The target is a DUF3768 domain-containing protein from Hyphomicrobiales, or possibly one domain of it: MAPTPGERQRCIQHLNDRLRTHLTGGRVVMTVGVQALGDDQRDVLICAVQGFSDFTSANDPYGEHDFGRVVVNGQGYFFKIDAYGLDYRYQSPDPADEAVTARVMTIMREDEY

The starting design is a minibinder of 63 residues: GETPKQEARRIYKHLRILFVKVVNGSKKAVKKFKAVAEEFKDVLAEIGLTYDDLLKAVEKYEQ

Here is the predicted structure of the unmutated complex.
Amino acid sequence: MAPTPGERQRCIQHLNDRLRTHLTGGRVVMTVGVQALGDDQRDVLICAVQGFSDFTSANDPYGEHDFGRVVVNGQGYFFKIDAYGLDYRYQSPDPADEAVTARVMTIMREDEY
Amino acid sequence: GETPKQEARRIYKHLRILFVKVVNGSKKAVKKFKAVAEEFKDVLAEIGLTYDDLLKAVEKYEQ
């Protein structure tokens, strides 16, 4: 029995939230600008990403929770979550299905985007 | 591959991220947003986003 579009969307949101809040169920990648932070600053950034909750219809129109912006020590950072197929080349054929999806959260300085 | 709607949503995600930079004062992001909106206007129409509406969204940030 195939999920409805709404059920699929809520499943995607849950999987994205799990990766963001628990750092499990996918890969976490940090760009050069994030890796260059001191350990304490990087820890603060990761905690800010884990605690992010400001999803609105304007910044999250599909309700998937796949992108956000946090500010740490005056510097803006993005997190974004991409759901790839298992080869990490193209979008997952079904982002709601973990068996065919390789999820990657990337944390970066906003100026690296 | 990508379906037309999947491609449109991928491009729109790029625009959503650029728009955050636009709102925060990046003039480079305004130019990039407009270039992407123009290049992919037919793709973006698949999910109901028109080029004119996208240009209106960044219009007040063009200074």

The site combines aromatic side chains with acidic ones. The target's Phe67 and Phe78 lie on strands, as do Arg69 and Asp82, while its loops supply Pro61, Tyr62, Glu64, Asp66, Gln91 and Tyr113. The binder meets this surface mainly with its first helix.

Every structure and every verdict on binding here comes from computation, not measurement. Each trial mutates the running best and is compared with it, and only a trial that does better is carried forward.

What happens when Q6H and K13Y are made together in the first helix?

The pair is predicted to impair binding greatly. In the starting design, the binder's Gln6 makes a backbone hydrogen bond with target Gln91, and its Lys13 forms salt bridges with target Asp66 and Asp82 while hydrogen bonding to the backbone of Ile81. The variant cannot be placed reliably on the target. Losing a positive charge between two acids is a plausible cause, though the mutations are not tested separately.

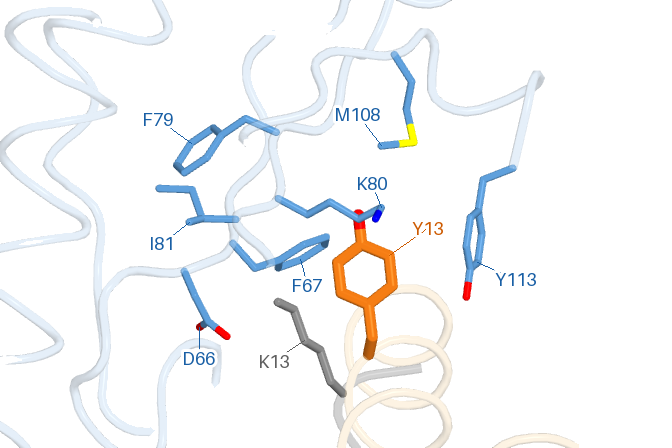
K13Y is shown near target Asp66, Ile81 and Tyr113, with the old side chain in gray, the new one in orange and target residues in blue. Here and below, any dashes link polar atoms that lie close in one sampled model; the description keeps to bonds found in a majority of the models.

How does R9Q fare on its own?

It is predicted to impair binding. The binder's Arg9, on the first helix, rests against target Tyr62 and pairs with Glu64, whereas glutamine holds no lasting contact. The shorter, neutral side chain probably lacks both the reach and the charge for this loop.

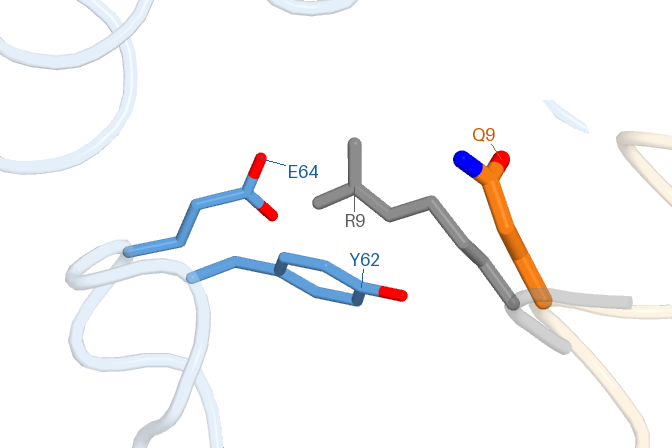
R9Q is shown with target Tyr62 and Glu64.

What comes of V22I and V30I, in the first and second helices?

Together they are predicted to improve binding, and both enter the running best. Neither position has a steady contact with the target before or after. Elsewhere, the binder's Asn24 gains a hydrogen bond and packing with target Arg69. The larger side chains may adjust how the helices sit together, but neither mutation can be credited alone.

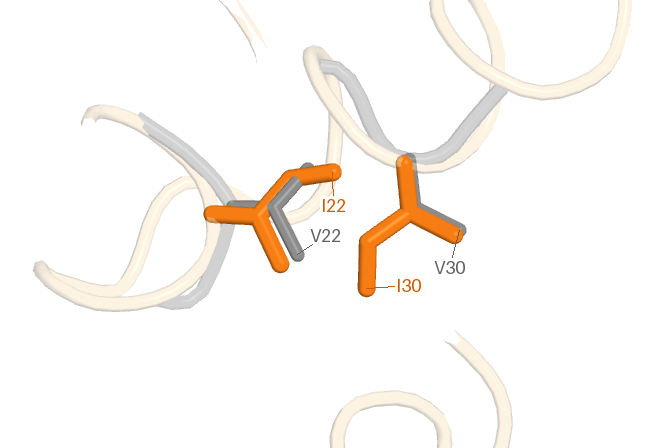
V22I and V30I are shown, with no target residue near enough to draw.

What if R9I is combined with K21V?

A large loss of binding is predicted. Isoleucine at binder position 9 gives up the contacts with target Tyr62 and Glu64. Further along the helix, Val21 still touches target Phe78 but lacks the lysine's hydrogen bonds to the backbone of Glu110 and Tyr113. Branched hydrocarbons cannot replace these polar links, which likely matters. The binder's Lys13 also shifts from target Ile81 and Asp82 to Glu64, and its Gln6 loses the bond to target Gln91.

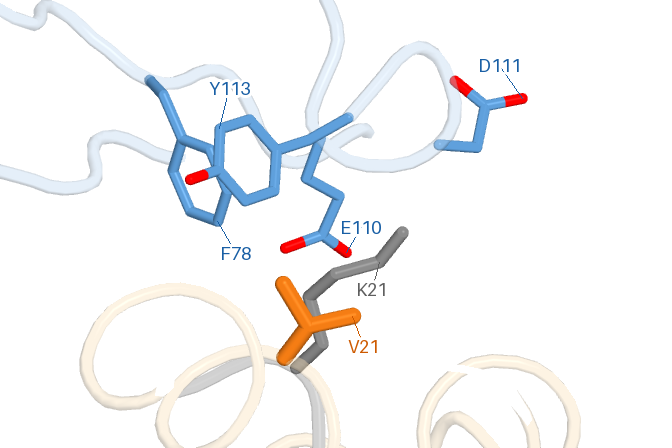
K21V is shown beside target Phe78, Glu110 and Tyr113.

How does the design respond to H14N with I47A?

These mutations are predicted to impair binding severely. The binder's His14 both lies against target Tyr113 and hydrogen bonds to it, and asparagine keeps only the bond. In the second helix, Ile47 grazes target Tyr62, a contact that alanine loses. The histidine ring may provide useful packing, although its part is not isolated. Among other changes, binder Lys13 again moves to target Glu64.

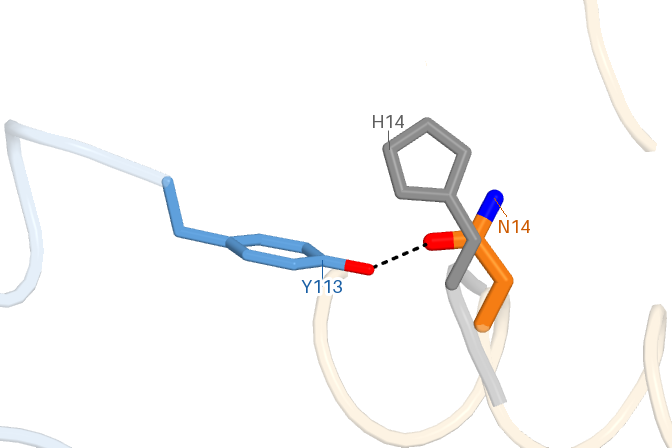
H14N is shown next to target Tyr113.

What does I17V do in the middle of the first helix?

Removing this one carbon is predicted to impair binding greatly. Valine touches the same target residues as isoleucine, Phe67, Phe78 and Tyr113, but presumably fills the space among their rings less well. The binder's Lys13 also trades target Ile81 and Asp82 for Glu64, and its Gln6 loses the bond to target Gln91, so the effect may spread along the helix.

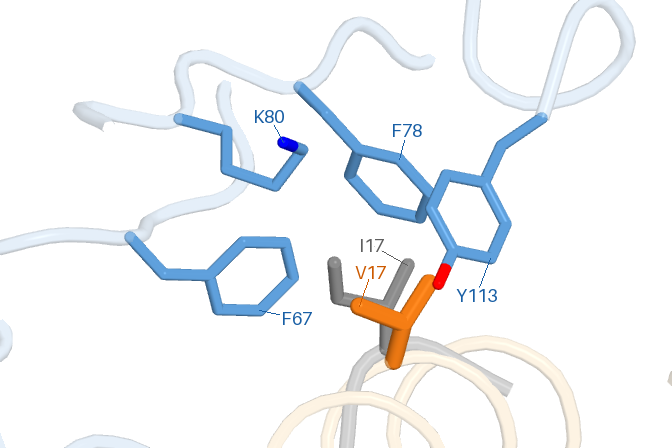
I17V is shown among target Phe67, Phe78, Lys80 and Tyr113.

And L18F, one position along?

Binding is predicted to weaken. Leucine and phenylalanine both lean on target Tyr113, so the ring finds no new partner. Binder Lys13 and Gln6 give up the same contacts as in the previous trial, but nothing at position 18 itself clearly explains the result.

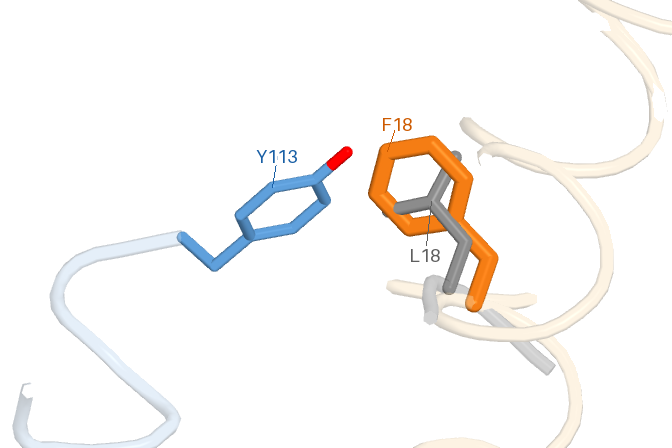
L18F is shown alongside target Tyr113.

What is the effect of Q6L and R10H, early in the first helix?

The combination is predicted to impair binding sharply. Binder Leu6 keeps the backbone hydrogen bond with target Gln91, and His10 settles against that residue, which the arginine only brushed. However, binder Glu2 loses its hydrogen bond to target Gln91, and binder Asn24 its packing against target Arg69. These modest changes do not readily explain so large a loss.

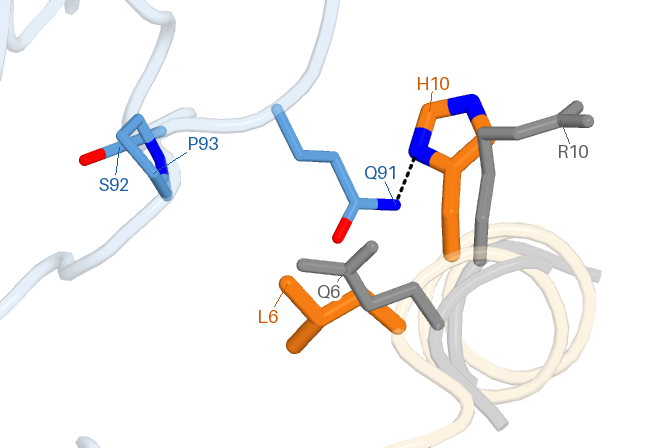
Q6L and R10H are shown with target Gln91, Ser92 and Pro93.

Where do V20H and E46Y lead?

They lead to much weaker predicted binding. Binder His20 meets target Phe67, Arg69 and Phe78 just as valine does, while position 46, on the second helix, has no stable target contact in either form. The binder's Glu2 and Gln6 lose their hydrogen bonds to target Gln91, and its Asn24 loses the one to target Arg69. A bulkier, more polar residue at position 20 may displace the helix, though E46Y could contribute.

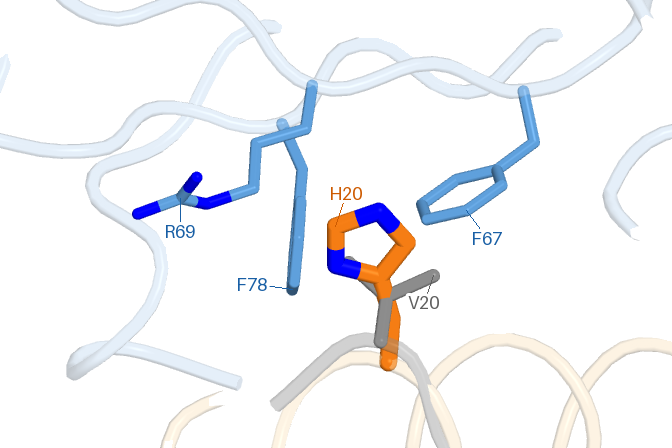
V20H is shown against target Phe67, Arg69 and Phe78.

What about F19K in the first helix with A57E in the third?

This pair is predicted to improve binding and is carried forward. Neither position engages the target steadily, before or after. The binder's Ile17 gains contact with target Lys80, and its Lys13 leaves target Ile81 and Asp82 for Tyr62 and Glu64. A similar lysine shift appears in several losing trials, so it is no guide to the outcome, and the contacts leave this gain unexplained.

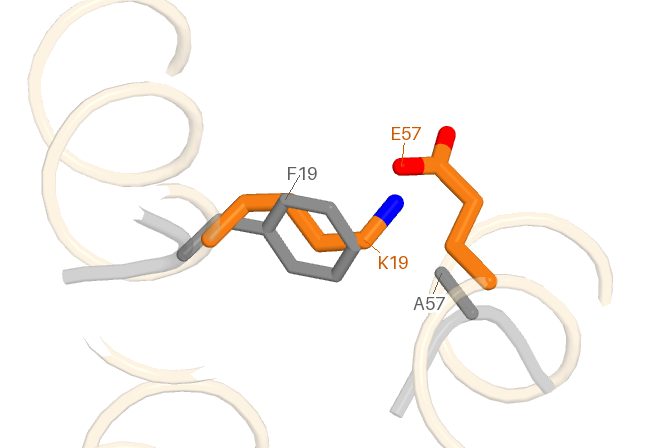
F19K and A57E are shown, with no target residue within drawing range.

How do K13Q and L18F behave together?

They are predicted to impair binding heavily. In the running best, binder Lys13 lies against target Tyr62 and forms salt bridges with Glu64 and Asp66, while binder Leu18 only skims target Tyr113. No dependable arrangement of the complex emerges for the variant. Neutral glutamine cannot form those salt bridges, but L18F was unfavorable in an earlier design and may share the responsibility.

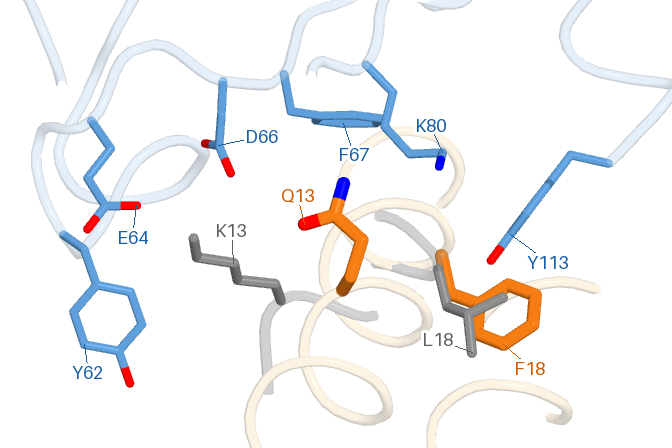
K13Q and L18F are shown with target Tyr62, Glu64, Asp66 and Tyr113.

What does K13A do by itself?

Predicted binding falls steeply. Alanine can offer nothing like the lysine's contacts with target Tyr62, Glu64 and Asp66, and the binder's placement again becomes uncertain. This trial isolates position 13 and suggests that the acidic patch needs a long, positive side chain, consistent with the tyrosine and glutamine variants.

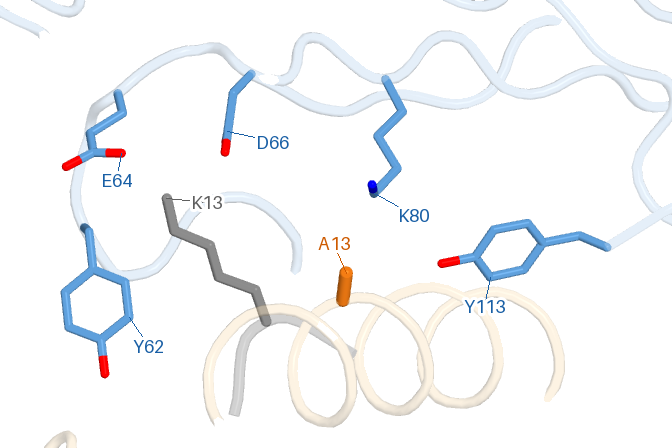
K13A is shown near target Tyr62, Glu64 and Asp66.

How does V20A compare with the running best?

It is predicted to improve binding greatly, and becomes part of the running best. Binder Ala20 keeps the valine's contacts with target Phe67 and Phe78 but no longer touches Arg69. The binder's Lys13 returns from target Tyr62 and Glu64 to Asp82 and the Ile81 backbone, its Arg16 gains a hydrogen bond to the backbone of target Asn59, and its Ile17 leaves target Lys80. A smaller residue may let the helix seat more closely, which also fits the poor showing of the histidine variant.

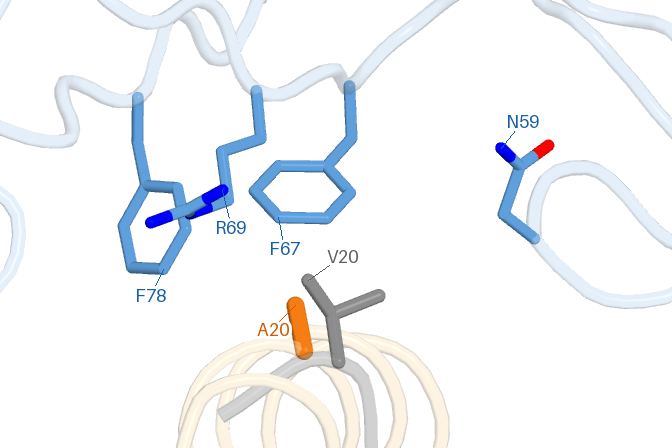
V20A is shown with target Asn59, Phe67, Arg69 and Phe78.

What follows from K21P together with F40H?

The two are predicted to impair binding by a wide margin. Binder Lys21 packs against target Phe78 and Tyr113 and hydrogen bonds to the backbone of Glu110 and Tyr113, while proline retains only a faint touch on Phe78. The binder's Tyr12, Ala20 and Asn24 lose contacts too, as might be expected if proline distorts the helix. Position 40 makes no steady target contact either way, but histidine there could disturb the binder's fold.

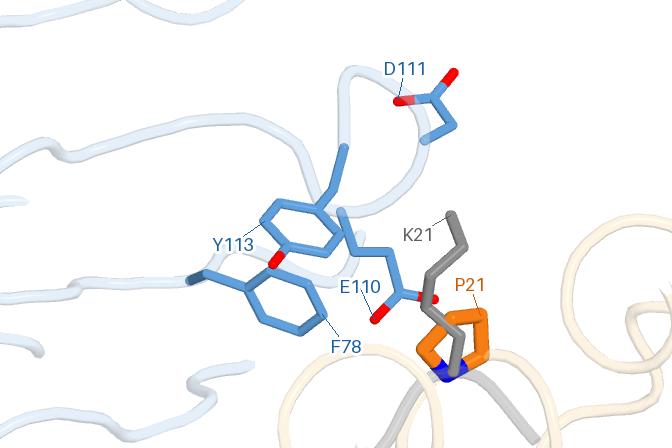
K21P is shown beside target Phe78, Glu110 and Tyr113.

What is the result of R16Y?

This mutation is predicted to impair binding strongly. The binder's Arg16 forms a salt bridge with target Asp66, hydrogen bonds to the backbone of Asn59 and rests on Pro61. With tyrosine, the modelled complex is too uncertain to assign contacts. A rigid, uncharged ring probably cannot reproduce the arginine's mix of charge, reach and hydrogen bonding.

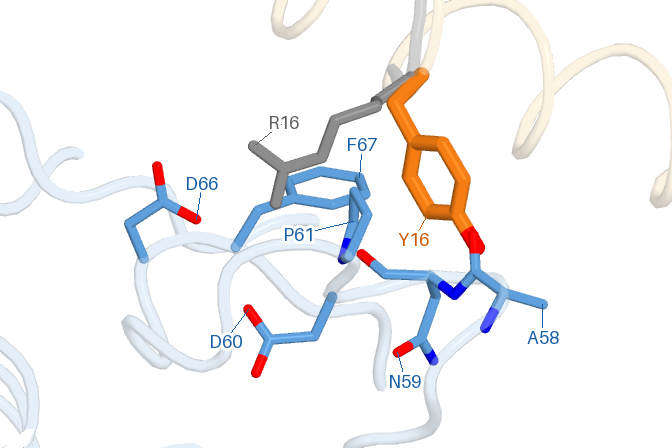
R16Y is shown with the variant laid onto the earlier design's pose, near target Asn59, Pro61 and Asp66.

How do Q6S and I17L turn out?

Predicted binding is far weaker. Binder Gln6 packs against target Gln91 and makes a backbone hydrogen bond with it, whereas serine hardly reaches it. Binder Leu17 keeps the isoleucine's target partners, Phe67, Phe78 and Tyr113. Given the I17V result, exact shape may matter at position 17, but the loss at position 6 could also be responsible.

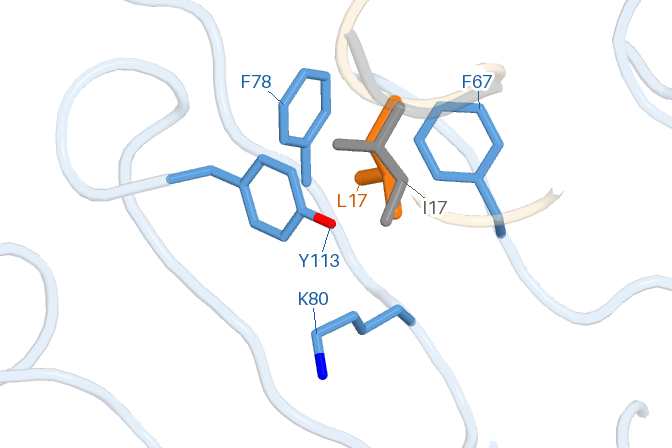
I17L is shown among target Phe67, Phe78, Lys80 and Tyr113.

What happens with R9V?

It is predicted to impair binding greatly. Valine loses the arginine's salt bridge to target Glu64 and makes only glancing contact with Tyr62. The binder's Lys13 also lets go of target Ile81 and Asp82, and its Arg16 loses the bond to target Asn59. As with glutamine and isoleucine here, the likely problem is a side chain that is shorter and uncharged.

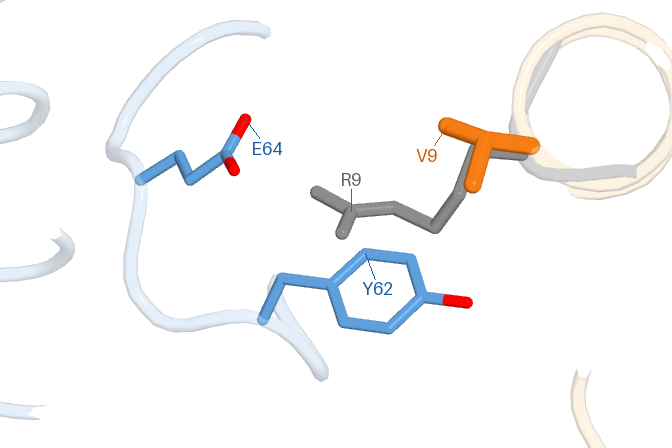
R9V is shown with target Tyr62 and Glu64.

Which design is best overall?

It is the one carrying F19K, V20A, V22I, V30I and A57E: GETPKQEARRIYKHLRILKAKIVNGSKKAIKKFKAVAEEFKDVLAEIGLTYDDLLKEVEKYEQ

It is predicted to bind far better than the starting design, and its interface is modelled with confidence. Of its mutated positions, only Ala20 is in steady contact with the target.

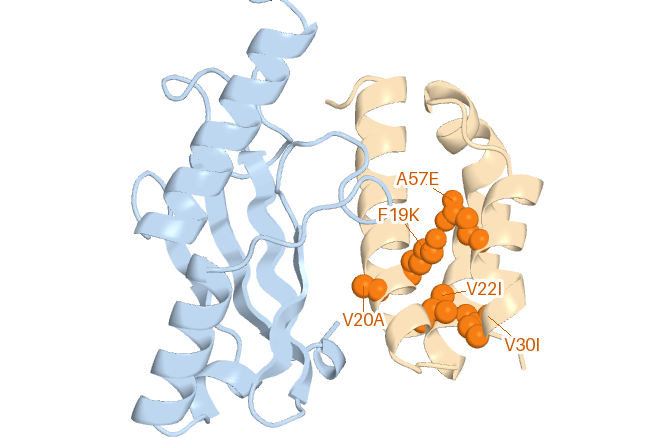
The whole final complex is shown with the target in pale blue, the binder in pale orange and the side chains that differ from the start as orange spheres.

What does this target want from a binder?

The predictions favor a helix that presents long, positive side chains to the target's acids. Binder Arg9 pairs with target Glu64, binder Lys13 with target Asp66 and Asp82, and binder Arg16 with target Asp66. Against the target's aromatic patch they favor a close hydrophobic fit, with isoleucine at position 17 among Phe67, Phe78 and Tyr113, and a small alanine at position 20. Leucine is preferred to phenylalanine at position 18.

Paired mutations suggest, less directly, keeping binder Lys21 for the target backbone at Glu110 and Tyr113, binder His14 for the ring of Tyr113, and binder Gln6 for target Gln91. The binder's Glu2, Tyr12 and Asn24 complete the modelled interface but are untested. Away from the contact surface, the favored changes come as pairs, Ile22 with Ile30 and Lys19 with Glu57.

The predictions argue against removing the charge at binder positions 9, 13 or 16 and against shortening Ile17, and probably also against bulk at position 20 or proline within the binding helix.